Editing a minibinder against ribosomal protein bL9

The binder covered a helical patch on large ribosomal subunit protein bL9, along with the loops beside it. This surface combines tyrosine rings and amide side chains with a scattering of lysine and arginine.

Target sequence: MDIILLENIDHVGKFGERVTVKPGYARNYLLPQGKATAATPENIAKFEARRAELAAKAADLVEQARILSEQIQGQTVTIRANTGPEGKLFGSVGAVDIADALGERDIMVERSSIRLPDGPIRVVGEYTIEVHLHVDIDAELTVVVEGSSDLADVPEAVAEPEESGEEYDE

Starting binder, 83 residues: SKRMITERMKEIAERLMELTGVEDKELMDRINYLLSLRDGEITEELIEEANQQFTKYVHKYVGTKEEHDLAVDFWDLVDELRQ

Co-folded model of the target and the binder:
């Protein structure tokens, strides 16, 4: 199925590019989400007539992703999870949990943006993950997974700040 | 046969959930129901309900190239199932 891209799409192409994709991908994902339009003669004419407006919308998405990347880059989030012996989690920490932790800091990202190439985190530790926000726009996030079975109340007098802190604990 | 197609759809959904780490019981129930039917009992309504549930899952949880490639394969199988 031939389509015209209305934004940059990973592994497919760039804004304004005409590409051929499998019909199911277009019908279920690209077309309904407004990421592309069918490359019919009528739609090609409509696209060219609105090219400047559509390019501005696509550039807006890129700029929003860049701003969000700057907010995330180098941040650290801490996720407490129930653990058994040896620091193994009873469950796991997945992309949804990381997105929720960012949301607590008013940083709103889609779960699909969070990259866990080895799957969910199942052991306490410190992990550097990639947040993919747009084509060629990424941020690095540090995720600290702590066992919480005995962490019900930790004094925070000199603990590392999550926002606006002044001092670090050694 | 439609059973072979539906079995492959199930395998893809299971692999996808393994990669994302997110289960969807409703999706699996819909796919398993299709597997329980004879070819002539599979209706367009049942196929589209499974496809819509899968598509919602993809929009919410799928992000990597491998995961997207699996989603494309699932949608191709949906098209085959409709034939």
């Amino acid at each position: 199925m031939d389509i015209i891209l209305l934004e940059n799409i990973d592994h497919v192409g760039k804004f304004g590019e005409r590409v051929t994709v499998k019909p199911g991908y277009a019908r279920n994902y690209l077309l309904p989400q407004g990421k592309a339009t069918a490359a019919t003669p009528e739609n090609i004419a409509k696209f060219e007539a609105r090219r400047a407006e559509l390019a501005a919308k696509a550039a807006d998405l890129v700029e929003q992703a860049r701003i969000l990347s700057e907010q995330i880059q180098g941040q650290t989030v801490t996720i407490r999870a129930n653990t058994g012996p040896e620091g193994k989690l009873f469950g796991s920490v997945g992309a949804v949990d990381i997105a929720d932790a960012l949301g607590e800091r008013d940083i709103m990202v889609e779960r699909s943006s969070i990259r866990l190439p080895d799957g969910p985190i199942r052991v306490v530790g410190e992990y550097t993950i990639e947040v993919h926000l747009h084509v060629d726009i990424d941020a690095e996030l540090t995720v600290v997974v702590e066992g919480s079975s005995d962490l019900a109340d930790v004094p925070e007098a000199v603990a590392e700040p999550e926002e606006s802190g002044e001092e670090y604990d050694e | 046969s439609k059973r072979m197609i539906t079995e492959r759809m199930k395998e893809i959904a299971e692999r996808l959930m393994e990669l994302t780490g997110v289960e969807d019981k409703e999706l699996m129930d819909r796919i398993n129901y299709l597997l329980s039917l004879r070819d002539g009992e599979i209706t367009e309504e049942l196929i589209e309900e499974a496809n819509q549930q899968f598509t919602k899952y993809v929009h919410k949880y799928v992000g990597t190239k491998e995961e997207h490639d699996l989603a494309v394969d699932f949608w191709d199988l949906v098209d085959e199932l409709r034939q």

At the start, binder helices 3 and 4 lay against the target's Lys22 to Gln33 stretch, and the region around their connecting loop reached target His11, Val96, Arg111 and Arg115. All structures and outcomes here were predicted by computation, and none was measured.

1. The first round tried L19M in helix 1, and computed binding stayed about level. Neither leucine nor methionine kept up any contact with the target, so this swap of similar hydrophobic residues probably had little to act on. The starting design remained the running best.

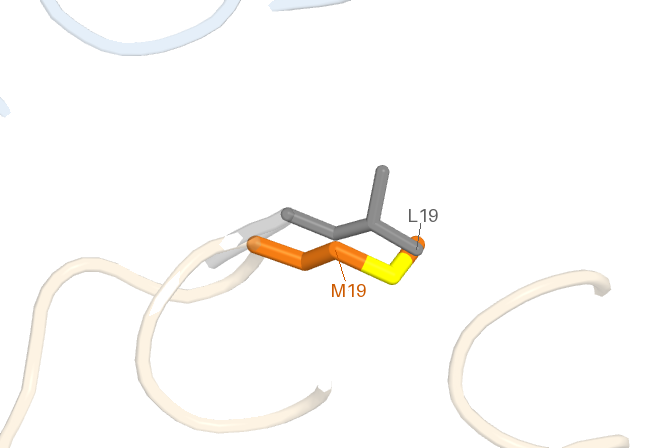
L19M, with no target residue near enough to draw; close-ups show the old side chain in gray, the new one in orange and target residues in blue. These views use one predicted model apiece and draw its polar contacts as dashes; the description keeps to bonds found in a majority of the models.

2. W75F in helix 4 was superior by the score and became the running best. The tryptophan had rested against target Gly24, Tyr25, Asn28 and Tyr29. Phenylalanine gave up Gly24, kept the others and hydrogen-bonded to Asn28 through its backbone. Nearby, binder Thr55 settled against target Tyr29 and Gln33, and binder Asn51 moved its hydrogen bond to the backbone of target Asn28, although binder His59 and His68 lost contacts. The smaller ring may have let both helices seat more comfortably.

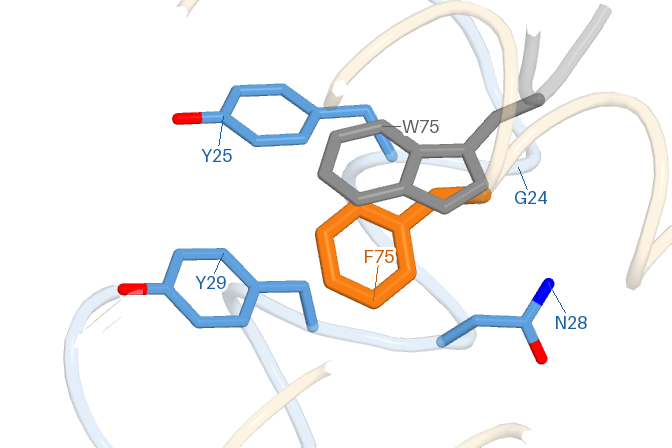
W75F beside target Gly24, Tyr25, Asn28 and Tyr29.

3. With H59E, G63K, V72R and V78I together, computed binding went down, and the set was dropped. Binder Glu59 in helix 3 gained a salt bridge to target Lys35, and binder Ile78 met target Asn28 as the valine had. However, binder loop position 63 lost its backbone hydrogen bond to target His11, and binder Arg72 kept target Tyr25 but lost Lys22. Replacing a flexible glycine or putting arginine near a lysine could each be costly, but this round could not separate the edits.

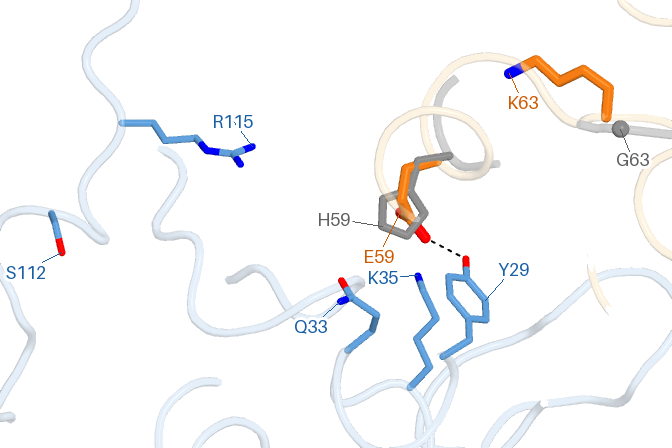
H59E and G63K with target Tyr29, Gln33, Lys35, Ser112 and Arg115.

4. D76E in helix 4 sent computed binding up and was carried forward. The aspartate had touched target Lys22 and hydrogen-bonded to the backbone of Gly24. Glutamate did the same, but also lay against Gly24 and bonded to the backbone of target Tyr25, while binder Asp79 gained a hydrogen bond to target Asn28. Gly24 and Tyr25 sit at the start of a target helix, where exposed backbone NH groups typically welcome a carboxylate. The extra methylene probably supplied the reach to use them.

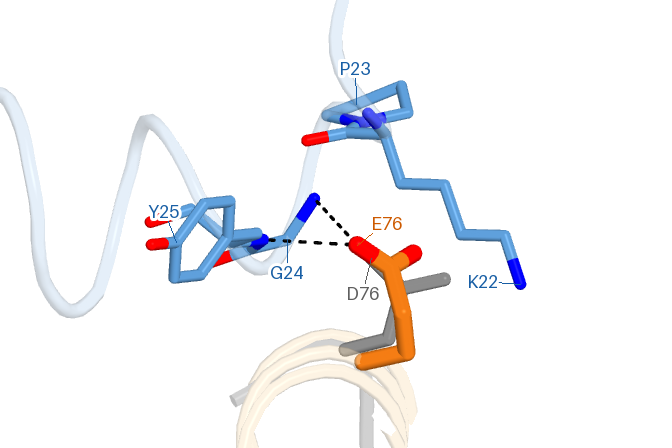
D76E with target Lys22, Pro23, Gly24 and Tyr25.

5. The combination of N51K, K65N, V72E and D79E was far inferior by the score and was discarded. The binder could no longer be placed reliably, leaving no new contacts to read. In the running best, binder Asn51 had bonded to the backbone of target Asn28, binder Lys65 had touched target His11, and binder Val72 had covered target Lys22 and Tyr25. Binder Asp79 had formed a salt bridge with target Arg27. Disturbing all of these at once may have been too much, and no single edit can be blamed.

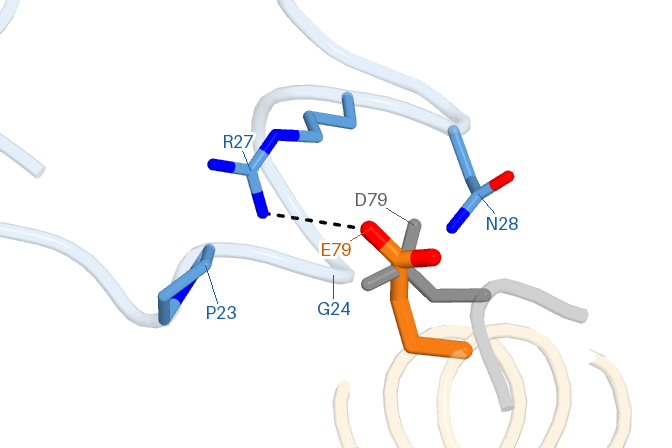
D79E with target Pro23, Gly24, Arg27 and Asn28.

6. After H68K in helix 4, computed binding fell, so histidine stayed. Its ring had nestled against target His11 and Tyr25. Lysine instead formed a salt bridge with target Asp10 while approaching the positive charge of target Arg115, and binder Gly63 lost its backbone bond to target His11. The new ion pair apparently did not make up for the repulsion and the lost contacts.

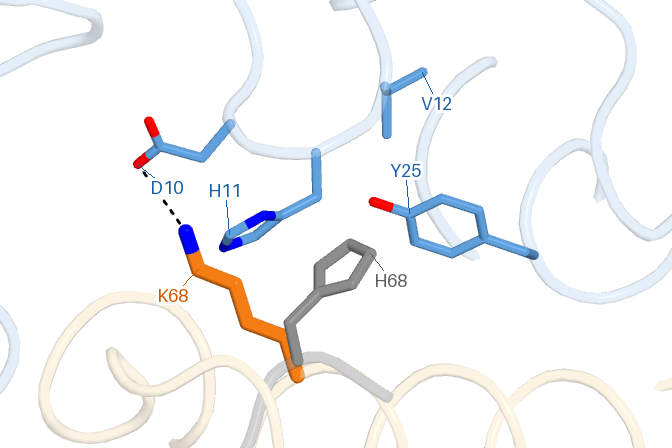
H68K near target Asp10, His11, Val12 and Tyr25.

7. E76K brought computed binding down sharply and was not kept. The prediction gave no trustworthy arrangement of the complex. Lysine cannot accept the hydrogen bonds that glutamate had made with the backbone of target Gly24 and Tyr25, and it would put a positive charge beside target Lys22. Both effects probably contributed.

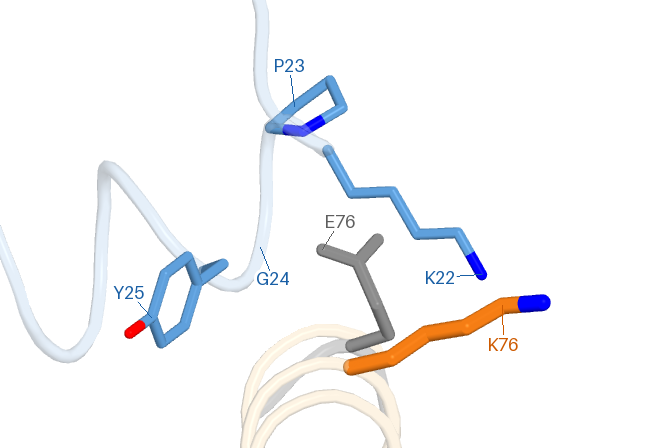
E76K alongside target Lys22, Pro23, Gly24 and Tyr25.

8. This round combined K60L, Y61F, F75L and R82F, and the result was inferior to the running best, which stood. Binder Leu75 preserved the phenylalanine's contacts. The other edited positions were left only grazing the target: binder residues 60 and 61 lost their backbone hydrogen bonds to target Ser112 and Arg111 respectively, and binder residue 82 lost its bond to target Asn28. Those polar losses are a plausible cause, though a poorer fit by leucine cannot be excluded.

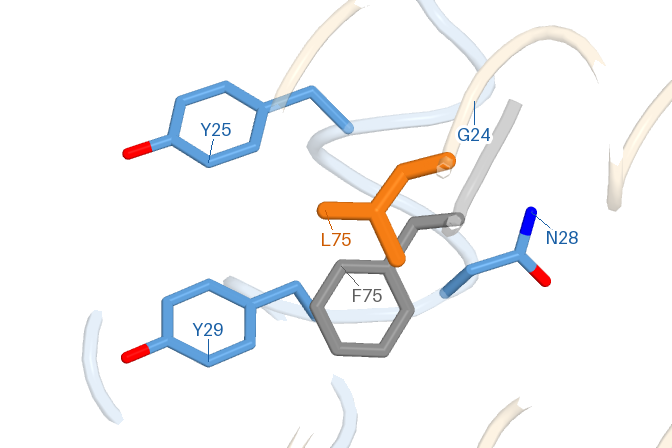
F75L with target Gly24, Tyr25, Asn28 and Tyr29.

9. T55V in helix 3 left computed binding essentially unchanged and was not adopted. Valine has nearly the shape of threonine, and it leaned on the same target residues, Tyr29 and Gln33, suggesting that the hydroxyl mattered little. A backbone hydrogen bond between binder Lys60 and target Ser112 disappeared without evident cost.

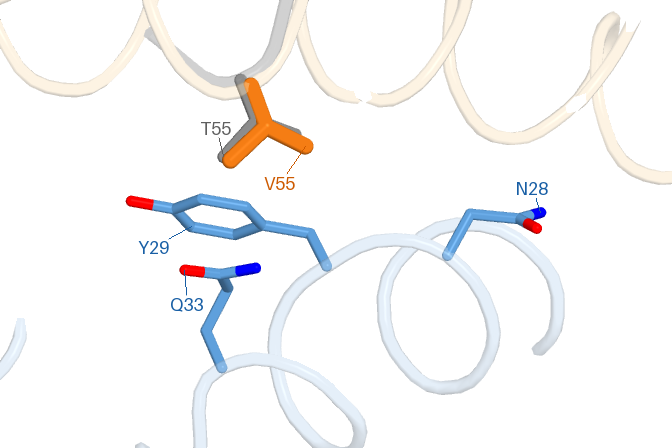
T55V next to target Asn28, Tyr29 and Gln33.

10. L19E, H68R, V72S and E76R together proved far inferior by the score and were rejected. No dependable binding position emerged. Binder Leu19 had only brushed target Arg111, but binder His68, Val72 and Glu76 had all engaged target Tyr25. The charge reversal at position 76 resembled round 7 and is a reasonable suspect, although it was not isolated here.

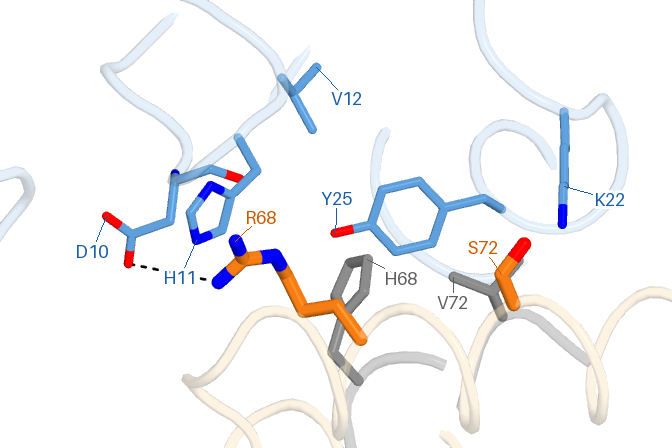
H68R and V72S with target Asp10, His11, Val12, Lys22 and Tyr25.

11. R3K in helix 1 came out about even by the score, and the running best was unchanged. The edit conserved the positive charge, and neither side chain had a lasting contact with the target.

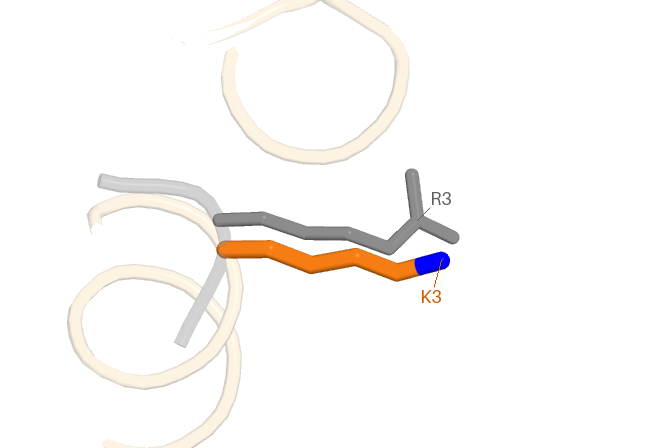
R3K, with no target residue close enough to show.

12. With E76T, computed binding went down, so glutamate was retained. Threonine only skimmed target Lys22 and Gly24, and the hydrogen bonds to the backbone of target Gly24 and Tyr25 vanished. Binder Asp79 also lost its bond to target Asn28. A short, neutral side chain seemed unable to stand in for the carboxylate, despite being polar.

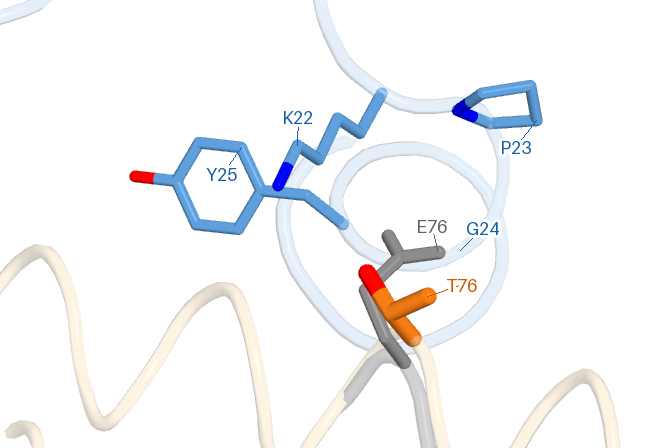
E76T near target Lys22, Pro23, Gly24 and Tyr25.

13. Q53R, T55V, H59E and Y61E, all in helix 3, were jointly superior by the score and entered the running best. Binder Glu59 stayed against target Tyr29, trading the histidine's hydrogen bond to it, and a contact with target Gln33, for a salt bridge to target Lys35. Binder Val55 kept the threonine's contacts, and position 53 remained off the interface. Binder Glu61 lost the tyrosine's hold on target Arg111, and binder Val58 left target Tyr29. The salt bridge is a tempting explanation, but it also appeared in the inferior design of round 3, and H59E was never tried alone.

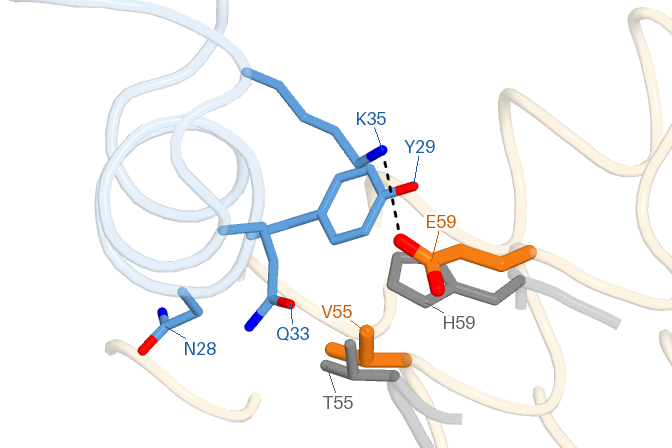
H59E and T55V with target Asn28, Tyr29, Gln33 and Lys35.

14. V72S on its own lowered computed binding and was dropped. The valine in helix 4 had spanned target Lys22 and Tyr25, whereas serine reached only Tyr25, and binder His68 lost its contact with that ring. Valine's branched hydrocarbon probably suits the aromatic ring and the lysine's aliphatic stem better than a small polar group does.

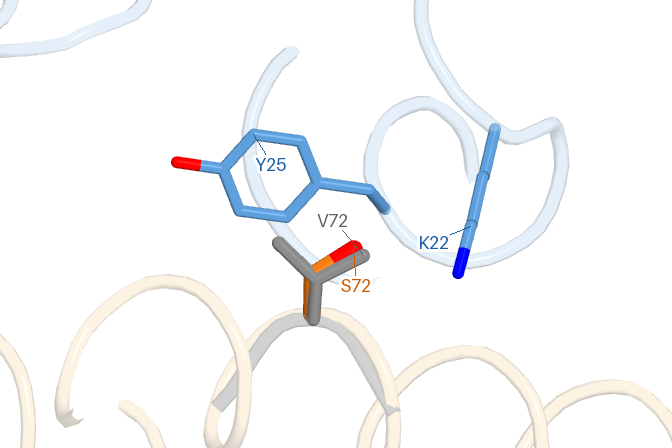
V72S beside target Lys22 and Tyr25.

15. E76L was inferior by the score, leaving the running best in place. Leucine still lay against target Lys22 and Gly24, but its side chain could not hydrogen-bond to the target backbone. Target Lys22 also lost its contact with binder Val72 and its salt bridge with binder Asp73. Filling the space was apparently not enough at this position.

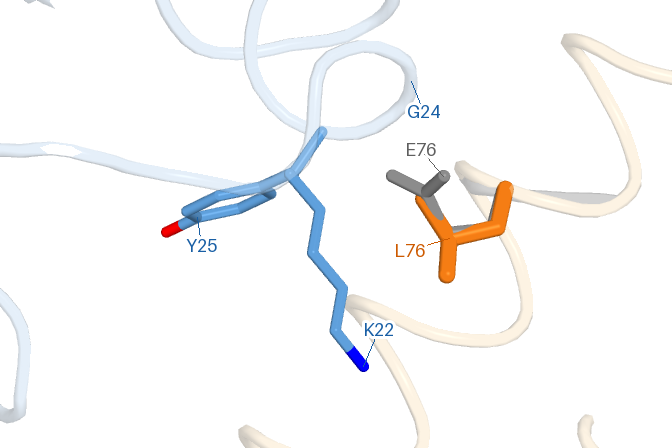
E76L with target Lys22, Gly24 and Tyr25, the old binder superimposed on the new pose.

16. Q52S in helix 3 made no clear difference to computed binding and was not carried forward. The glutamine had made only glancing contact with target Gln33 and serine had no stable contact, so there was probably little to lose.

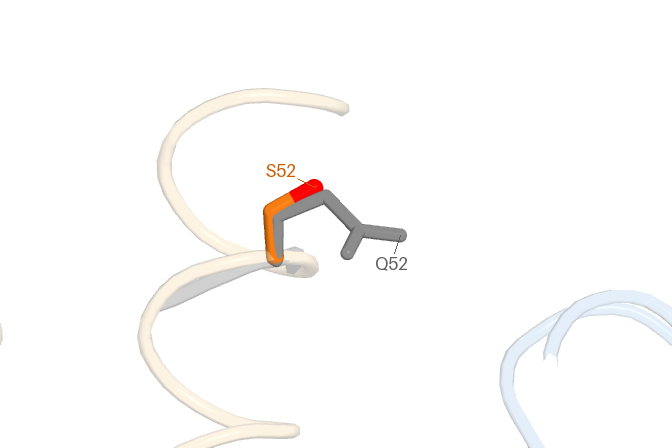
Q52S, with the old binder overlaid on the new pose and no target residue near enough to draw.

The best design overall came from round 13. It carried Q53R, T55V, H59E, Y61E, W75F and D76E, was far superior to the start by the score, and had a confidently predicted interface.

Final binder: SKRMITERMKEIAERLMELTGVEDKELMDRINYLLSLRDGEITEELIEEANQRFVKYVEKEVGTKEEHDLAVDFFELVDELRQ

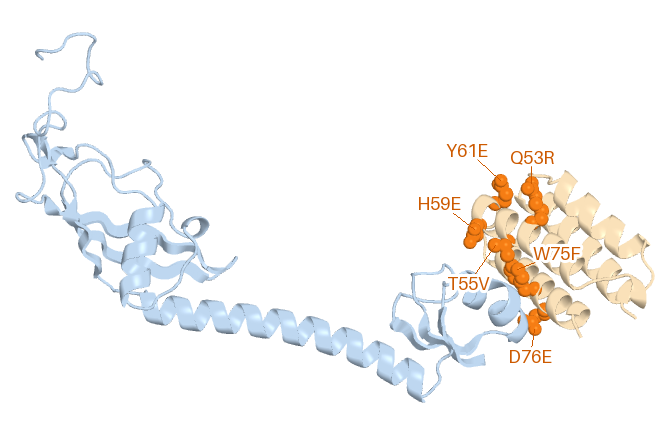
The whole final complex, with the target in pale blue, the binder in pale orange and side chains that differ from the start as orange spheres.

For this target, the predictions favored an interface carried mainly by binder helix 4. The clearest preference was for glutamate at binder position 76, bonded to the backbone of target Gly24 and Tyr25. Phenylalanine was preferred to tryptophan at binder position 75, against target Tyr25, Asn28 and Tyr29. Binder position 72 favored hydrophobic valine over serine, and position 68 favored the histidine ring over lysine. Binder Asp73 and Asp79 paired with target Lys22 and Arg27 respectively, though neither was tested alone.

On helix 3, binder Asn51 bonded to the backbone of target Asn28, and either threonine or valine at position 55 fitted against target Tyr29 and Gln33. Binder Glu59, facing target Lys35, was favored only as part of a group. The predictions argued against shortening binder Glu76, making it neutral or, above all, giving that position a positive charge.